Nanobody design against a PTS EIIB type-1 domain-containing protein

The target, a PTS EIIB type-1 domain-containing protein from Actinomycetaceae: MPQRCREILQGLGGCDNVVDLEPCALRIRVQVRDQDSIDEHLLRQPPVIAVVRSGDVVQLVTGIDAERVMGELRQLCS

The starting nanobody, numbered sequentially along the chain: QVQLVESGGGLVQAGGSLRLSCAASGRNFSIVIAGWFRQAPGKERDIVAAIGWRGGKAYYADSVKGRFTISRDNAKNTVYLQMNSLKPEDTAVYYCNAVWTSLLTGDLGDSWGQGTQVTVSS

Computed backbone of the complex, before any changes:
């Protein structure tokens, strides 16, 4: 799973593109600087089952892994 | 907006069974994934199980694996939690959560139910 969370971070455009991470039950809400840096194909692989983009927000539907994935993403960007 | 209503909670002896239901209602929505959370007094709300709405795999917390079964009825926009071999540790308020898309805008939303109490006595 550490490799997959690094791929998710790459698909989010790297740590510099991530402004905020917020868990919302079965999904992760990510505020980003630049939607053009998002790689949806990289993001839309297990455990992420859906990616929805609107404004400066990318939402990743992860199911039961949301808290764990968010924790790993925060650790990678610390 | 999508409203969720849970039912099926109650008081049960250890070793017993309960079946929870969560019915979603609203206009112009499609569920992506739904799940059950629980919150015991003084504790944080924890994930119990989740299921994807289209060909999705069911997921379970380790503490309930083999005892609980999540299922769905897509025609009724309803998710179920069959809870068998209940233990006092399963005592909590159980909440349904669903992630849905608006068929009008494509945006995501999520909804919580009001919760249903499950009490397992020894």
């Amino acid at each position: 799973m550490p490799q997959r969370c690094r791929e998710i971070l790459q698909g989010l455009g790297g740590c510099d593109n991530v402004v905020d991470l917020e868990p919302c039950a079965l999904r992760i809400r990510v505020q980003v600087r630049d939607q053009d840096s998002i790689d949806e194909h990289l993001l839309r692989q297990p455990p992420v089952i859906a990616v929805v983009r609107s404004g400066d927000v990318v939402q990743l539907v992860t199911g039961i892994d949301a808290e764990r994935v968010m924790g790993e993403l925060r650790q990678l960007c610390s | 907006q999508v409203q969720l209503v849970e039912s099926g909670g109650g008081l049960v002896q250890a070793g017993g069974s309960l079946r929870l239901s969560c019915a979603a209602s609203g206009r112009n929505f499609s569920i992506v994934i739904a799940g059950w959370f629980r919150q015991a007094p003084g504790k944080e709300r924890d994930i119990v199980a989740a299921i994807g709405w289209r060909g999705g795999k069911a997921y379970y917390a380790d503490s309930v694996k083999g005892r609980f079964t999540i299922s769905r009825d897509n025609a009724k926009n309803t998710v179920y939690l069959q809870m068998n071999s209940l233990k006092p540790e399963d005592t909590a308020v159980y909440y349904c959560n669903a992630v849905w898309t608006s068929l009008l805008t494509g945006d995501l939303g999520d909804s919580w139910g009001q919760g249903t109490q499950v009490t397992v006595s020894s």

All structures and binding effects described here are predictions, and none comes from a measurement.

1. Does replacing G with S at position 35 reduce the binder's affinity for the target? Yes, predicted affinity decreases. G35, in CDR1, only grazes the target's L26, and with serine the complex can no longer be modelled reliably. There may be little room here for a side chain. The starting design remains the running best.

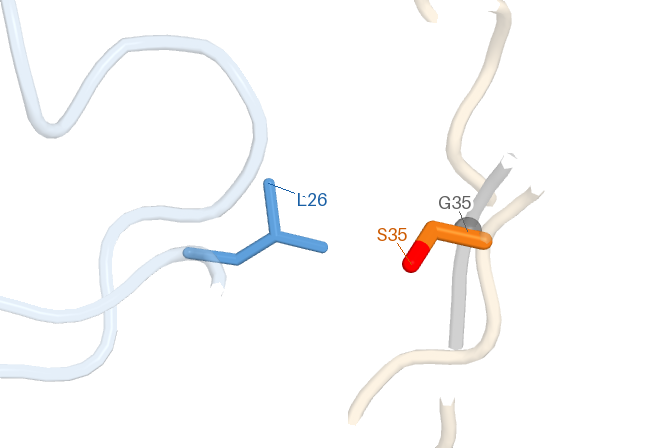
G to S at position 35 beside the target's L26, with the old side chain gray, the new one orange and target residues blue. Dashes in these pictures mark polar contacts in a single prediction; the text follows the consensus of the predictions, so the two can differ.

2. Would one anticipate that I to W at position 33 makes the binder hold the target less well? Yes, weaker binding is predicted. I33, in CDR1, nestles against the target's L26, I49 and V61, whereas the tryptophan variant finds no dependable placement. The large ring probably overfills a hydrophobic patch that suits isoleucine, and I33 stays.

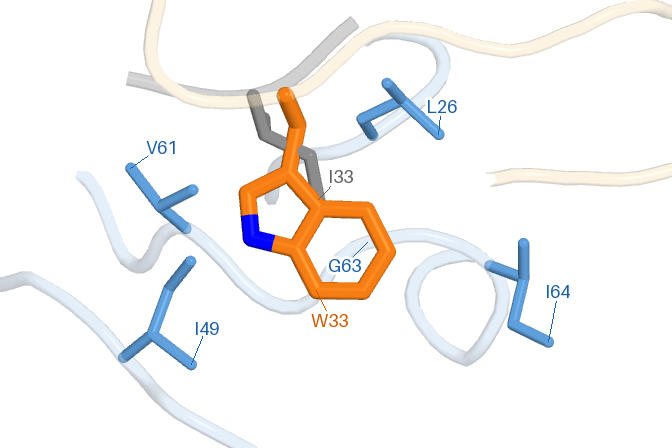
I to W at position 33, with the target's L26, I49, V61, G63 and I64.

3. Are V to I at position 99 and D to N at position 110, together, neutral for binding? No, they are predicted to be detrimental. Both CDR3 residues meet the target's R27, V99 by packing and D110 through a salt bridge, and the variant's binding geometry is uncertain. Losing the negative charge is a plausible cause, but the extra bulk at 99 could also matter. Neither replacement is kept.

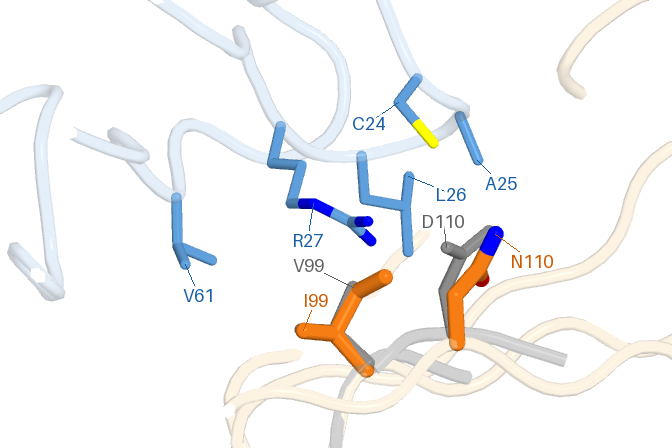
V to I at position 99 and D to N at position 110, with the target's C24, A25, L26, R27 and V61.

4. Is complex formation favoured or disfavoured by A to S at position 50? Neither, according to the prediction. A50, in CDR2, brushes the target's L26 and I64. Serine rests against I64 and hydrogen-bonds to its backbone, while the binder's V32 gains contact with the target's I49. The new bond may only repay the cost of taking a hydroxyl out of water. A50 is retained.

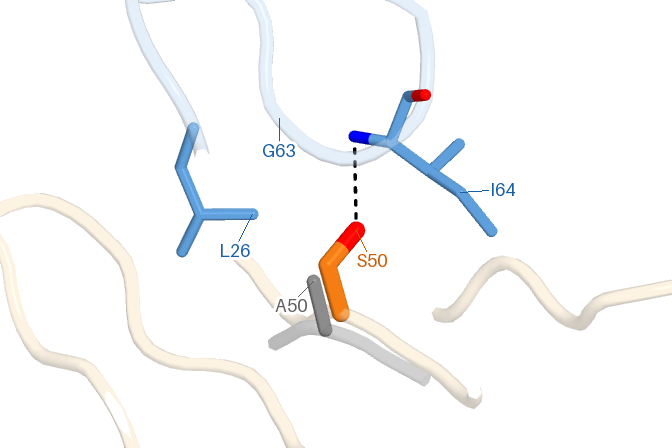
A to S at position 50, with the target's L26, G63 and I64.

5. Can you tell me whether binding gets worse or better with G to E at position 52? Better, the prediction says. This CDR2 glycine has no lasting contact with the target, but glutamate reaches the target's I49. Its methylene groups can presumably lie against the isoleucine while the charged tip stays in water. The E52 variant becomes the running best.

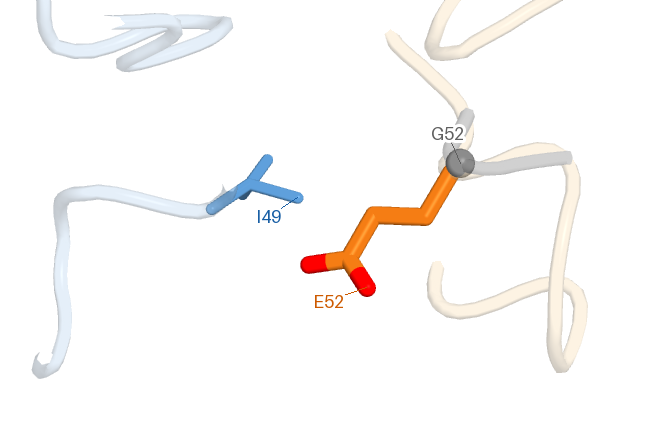
G to E at position 52, beside the target's I49.

6. Does D to L at position 110 lower affinity? Yes, the computed affinity falls. Leucine lies against the target's C24 and R27 but cannot form aspartate's salt bridge with R27. Nonpolar contact appears to be a poor substitute for the charge pair, so D110 stays.

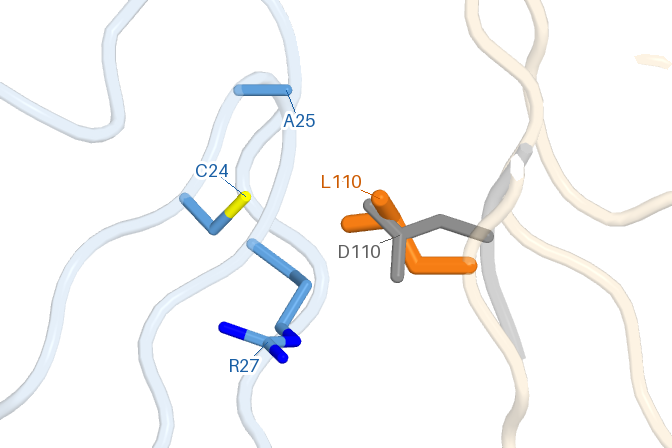
D to L at position 110, with the target's C24, A25 and R27.

7. Is the variant with N to G at position 97 expected to bind less well than the running best? Yes, much weaker binding is predicted. N97, at the base of CDR3, lightly touches the target's A25 and L26, and glycine keeps only the faint contact with L26. So small a change hardly explains the loss. Asparagine may help hold the loop in shape, and it is retained.

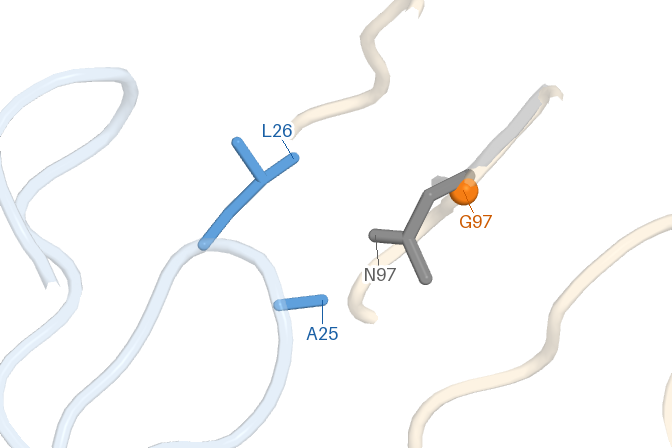
N to G at position 97, with the target's A25 and L26.

8. Is the pairing of S to R at position 30 with S to N at position 102 a neutral change? Yes, it is predicted to be about neutral. Neither the CDR1 position, 30, nor the CDR3 position, 102, engages the target consistently before or after, so these polar side chains probably face water. The running best is unchanged.

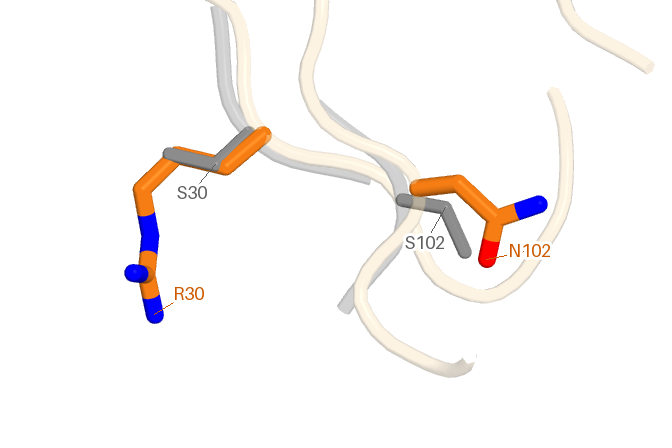
S to R at position 30 and S to N at position 102, with no target residue close enough to be drawn.

9. Does N to W at position 97 favour or disfavour the complex? It strongly disfavours it in the prediction. Where asparagine skims the target's A25 and L26, tryptophan leaves the binder without a trustworthy docking position. Since glycine also fares badly, the site seems to need a side chain of modest size, perhaps a polar one. N97 stays.

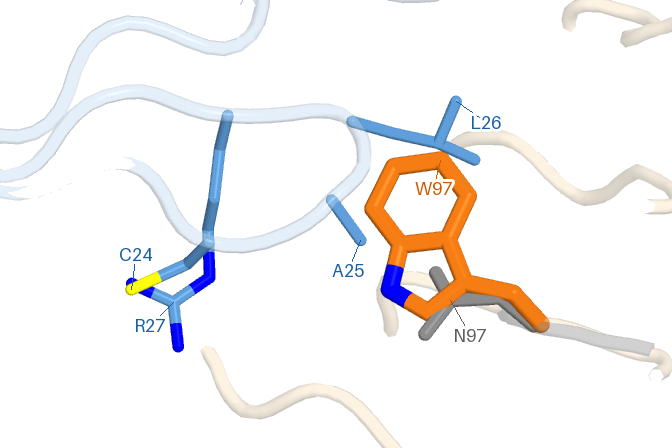
N to W at position 97, laid onto the earlier design's pose, with the target's C24, A25, L26 and R27.

10. Does binding get worse or better with V to A at position 99? Most likely neither, by prediction. Valine leans on the target's L26 and R27, and alanine gives up both contacts. Meanwhile the binder's N97 settles against the target's A25, and its L108 gains contact with R27 and a backbone hydrogen bond to Q59. These neighbours may make up the loss. The running best keeps V99.

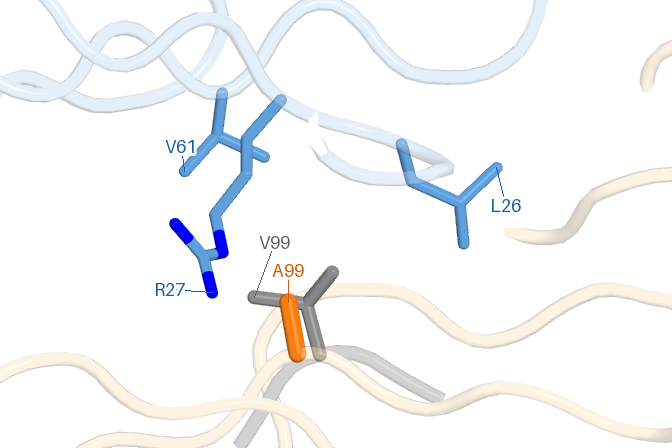
V to A at position 99, with the target's L26, R27 and V61.

11. Do V to N at position 32 and E to D at position 52 reduce affinity? Yes, modelled affinity decreases. Position 32, in CDR1, still just reaches the target's V61, and position 52 still lies against I49, so the contacts offer no explanation. Both replacements could bring polar groups closer to a hydrophobic surface, but their effects cannot be separated. Neither is kept.

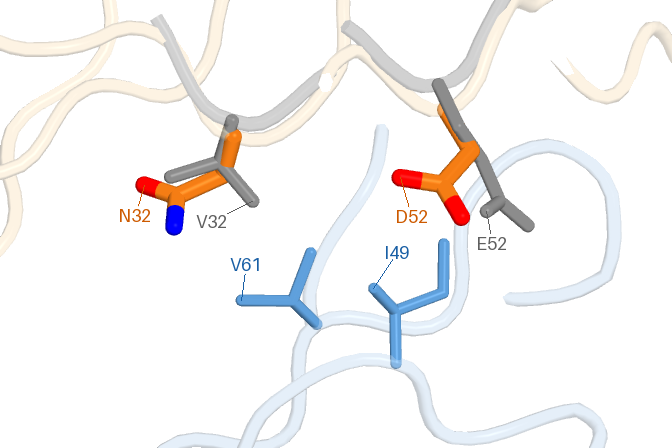
V to N at position 32 and E to D at position 52, with the target's I49 and V61.

12. Would one anticipate a drop in predicted binding from G to S at position 109? No, better binding is predicted. Either residue at this CDR3 position only brushes the target's R27, but the neighbours gain. The binder's L108 forms a backbone hydrogen bond to the target's Q59 and meets V61, and D110 lies more closely against R27. Serine, being less flexible than glycine, may steady the loop. This variant becomes the running best.

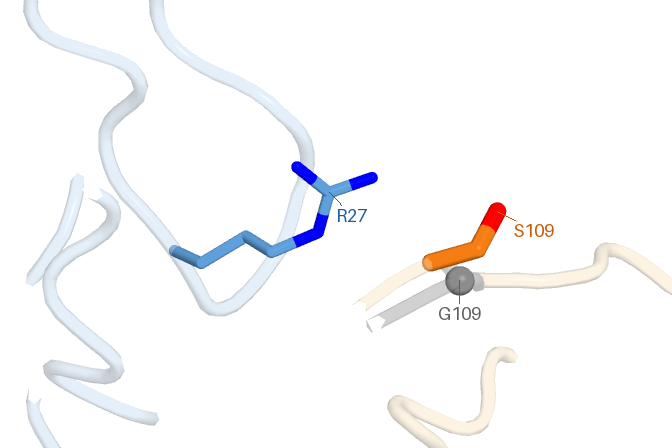
G to S at position 109, beside the target's R27.

13. Taken together, are A to V at position 34 and T to I at position 101 neutral for binding? No, they are predicted to be beneficial. Position 34, in CDR1, keeps its light touch on the target's L26. In CDR3, I101 just reaches the target's V52, where threonine had no regular contact, and the binder's L108 gains contact with R27. Added hydrophobic bulk may settle the loops, though neither replacement can be credited alone. Both enter the running best.

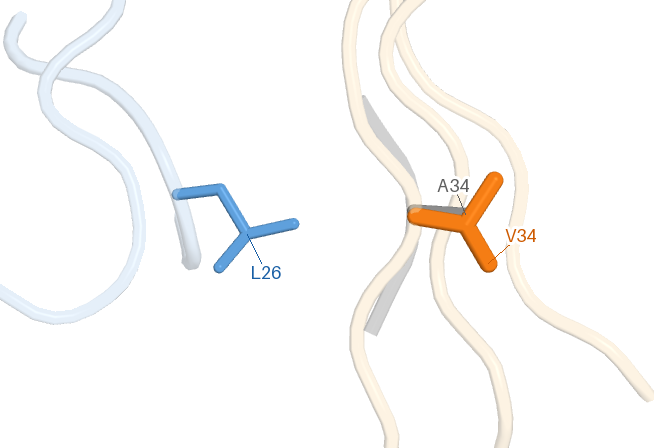
A to V at position 34, beside the target's L26.

14. Is complex formation favoured or disfavoured by E to F at position 52? It is predicted to be strongly disfavoured. Phenylalanine meets the target's I49 just as glutamate does, and the binder's D107 even gains a hydrogen bond to the target's S54, so the contacts do not account for the result. A rigid ring may fit less well than a flexible, charged chain. E52 stays.

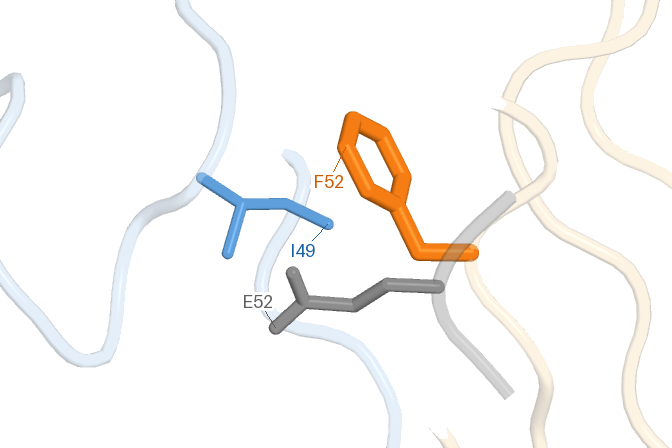
E to F at position 52, beside the target's I49.

15. Can you tell me how binding fares with G to V at position 35 and D to K at position 110? It is predicted to be far worse. G35 lies close to the target's L26 and D110 pairs with R27, but the variant yields no reliable model of the complex. Valine may crowd a site that already disfavours serine, and lysine would put a positive charge beside an arginine. Either or both could be responsible, and neither is kept.

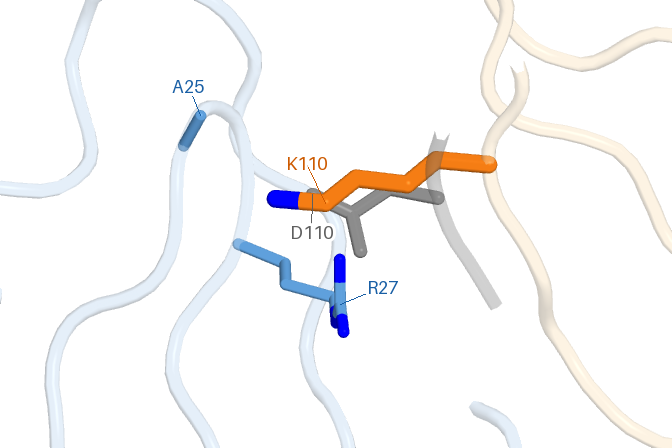
D to K at position 110, with the target's A25 and R27.

16. Does Y to W at position 59 reduce affinity? Yes, predicted affinity drops. Both rings at this CDR2 position rest on the target's I64, so the contacts leave the cause open. Tyrosine's size or its hydroxyl may suit the site better, and Y59 stays.

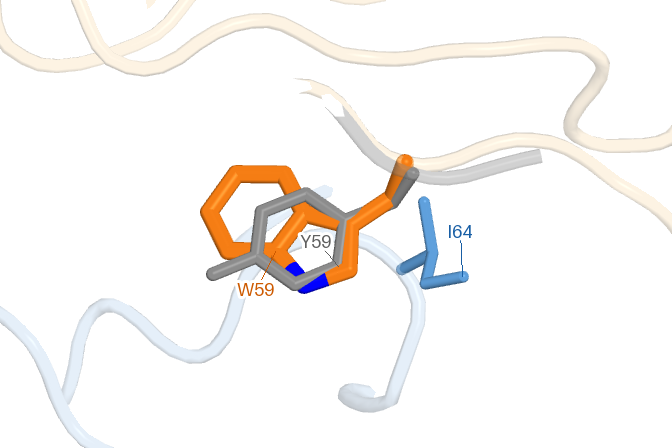
Y to W at position 59, beside the target's I64.

The best design overall comes from step 13 and carries V34, E52, I101 and S109. It is predicted to bind far better than the start, with a confidently modelled interface.

Its sequence: QVQLVESGGGLVQAGGSLRLSCAASGRNFSIVIVGWFRQAPGKERDIVAAIEWRGGKAYYADSVKGRFTISRDNAKNTVYLQMNSLKPEDTAVYYCNAVWISLLTGDLSDSWGQGTQVTVSS

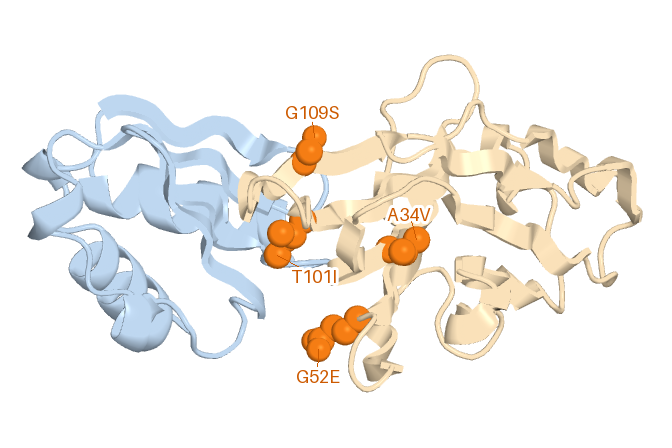
The whole final complex, with the target pale blue, the binder pale orange and the side chains that differ from the start as orange spheres.

What does this target want from a binder? The predictions favour hydrophobic side chains of fitting size around its A25, L26 and I64 loop residues. The binder's I33 and V99 meet L26, although alanine is tolerated at 99. Framework residues contribute too, with F37 against A25 and L26, W112 against A25, and I47 joining CDR2's Y59 on I64.

On the target's strands, the predictions favour a negative charge at binder position 110 for R27 and glutamate at 52 alongside I49. The binder's L108 covers R27, V52 and Q59 and hydrogen-bonds to Q59 through its backbone. Serine at 109 and the V34 and I101 pair seem to help largely indirectly.

The predictions also favour keeping G35 and N97, however light their contacts. They argue against removing the charge at 110 and against larger aromatic side chains at 33, 52, 59 or 97. An added contact or hydrogen bond is no assurance of better predicted binding.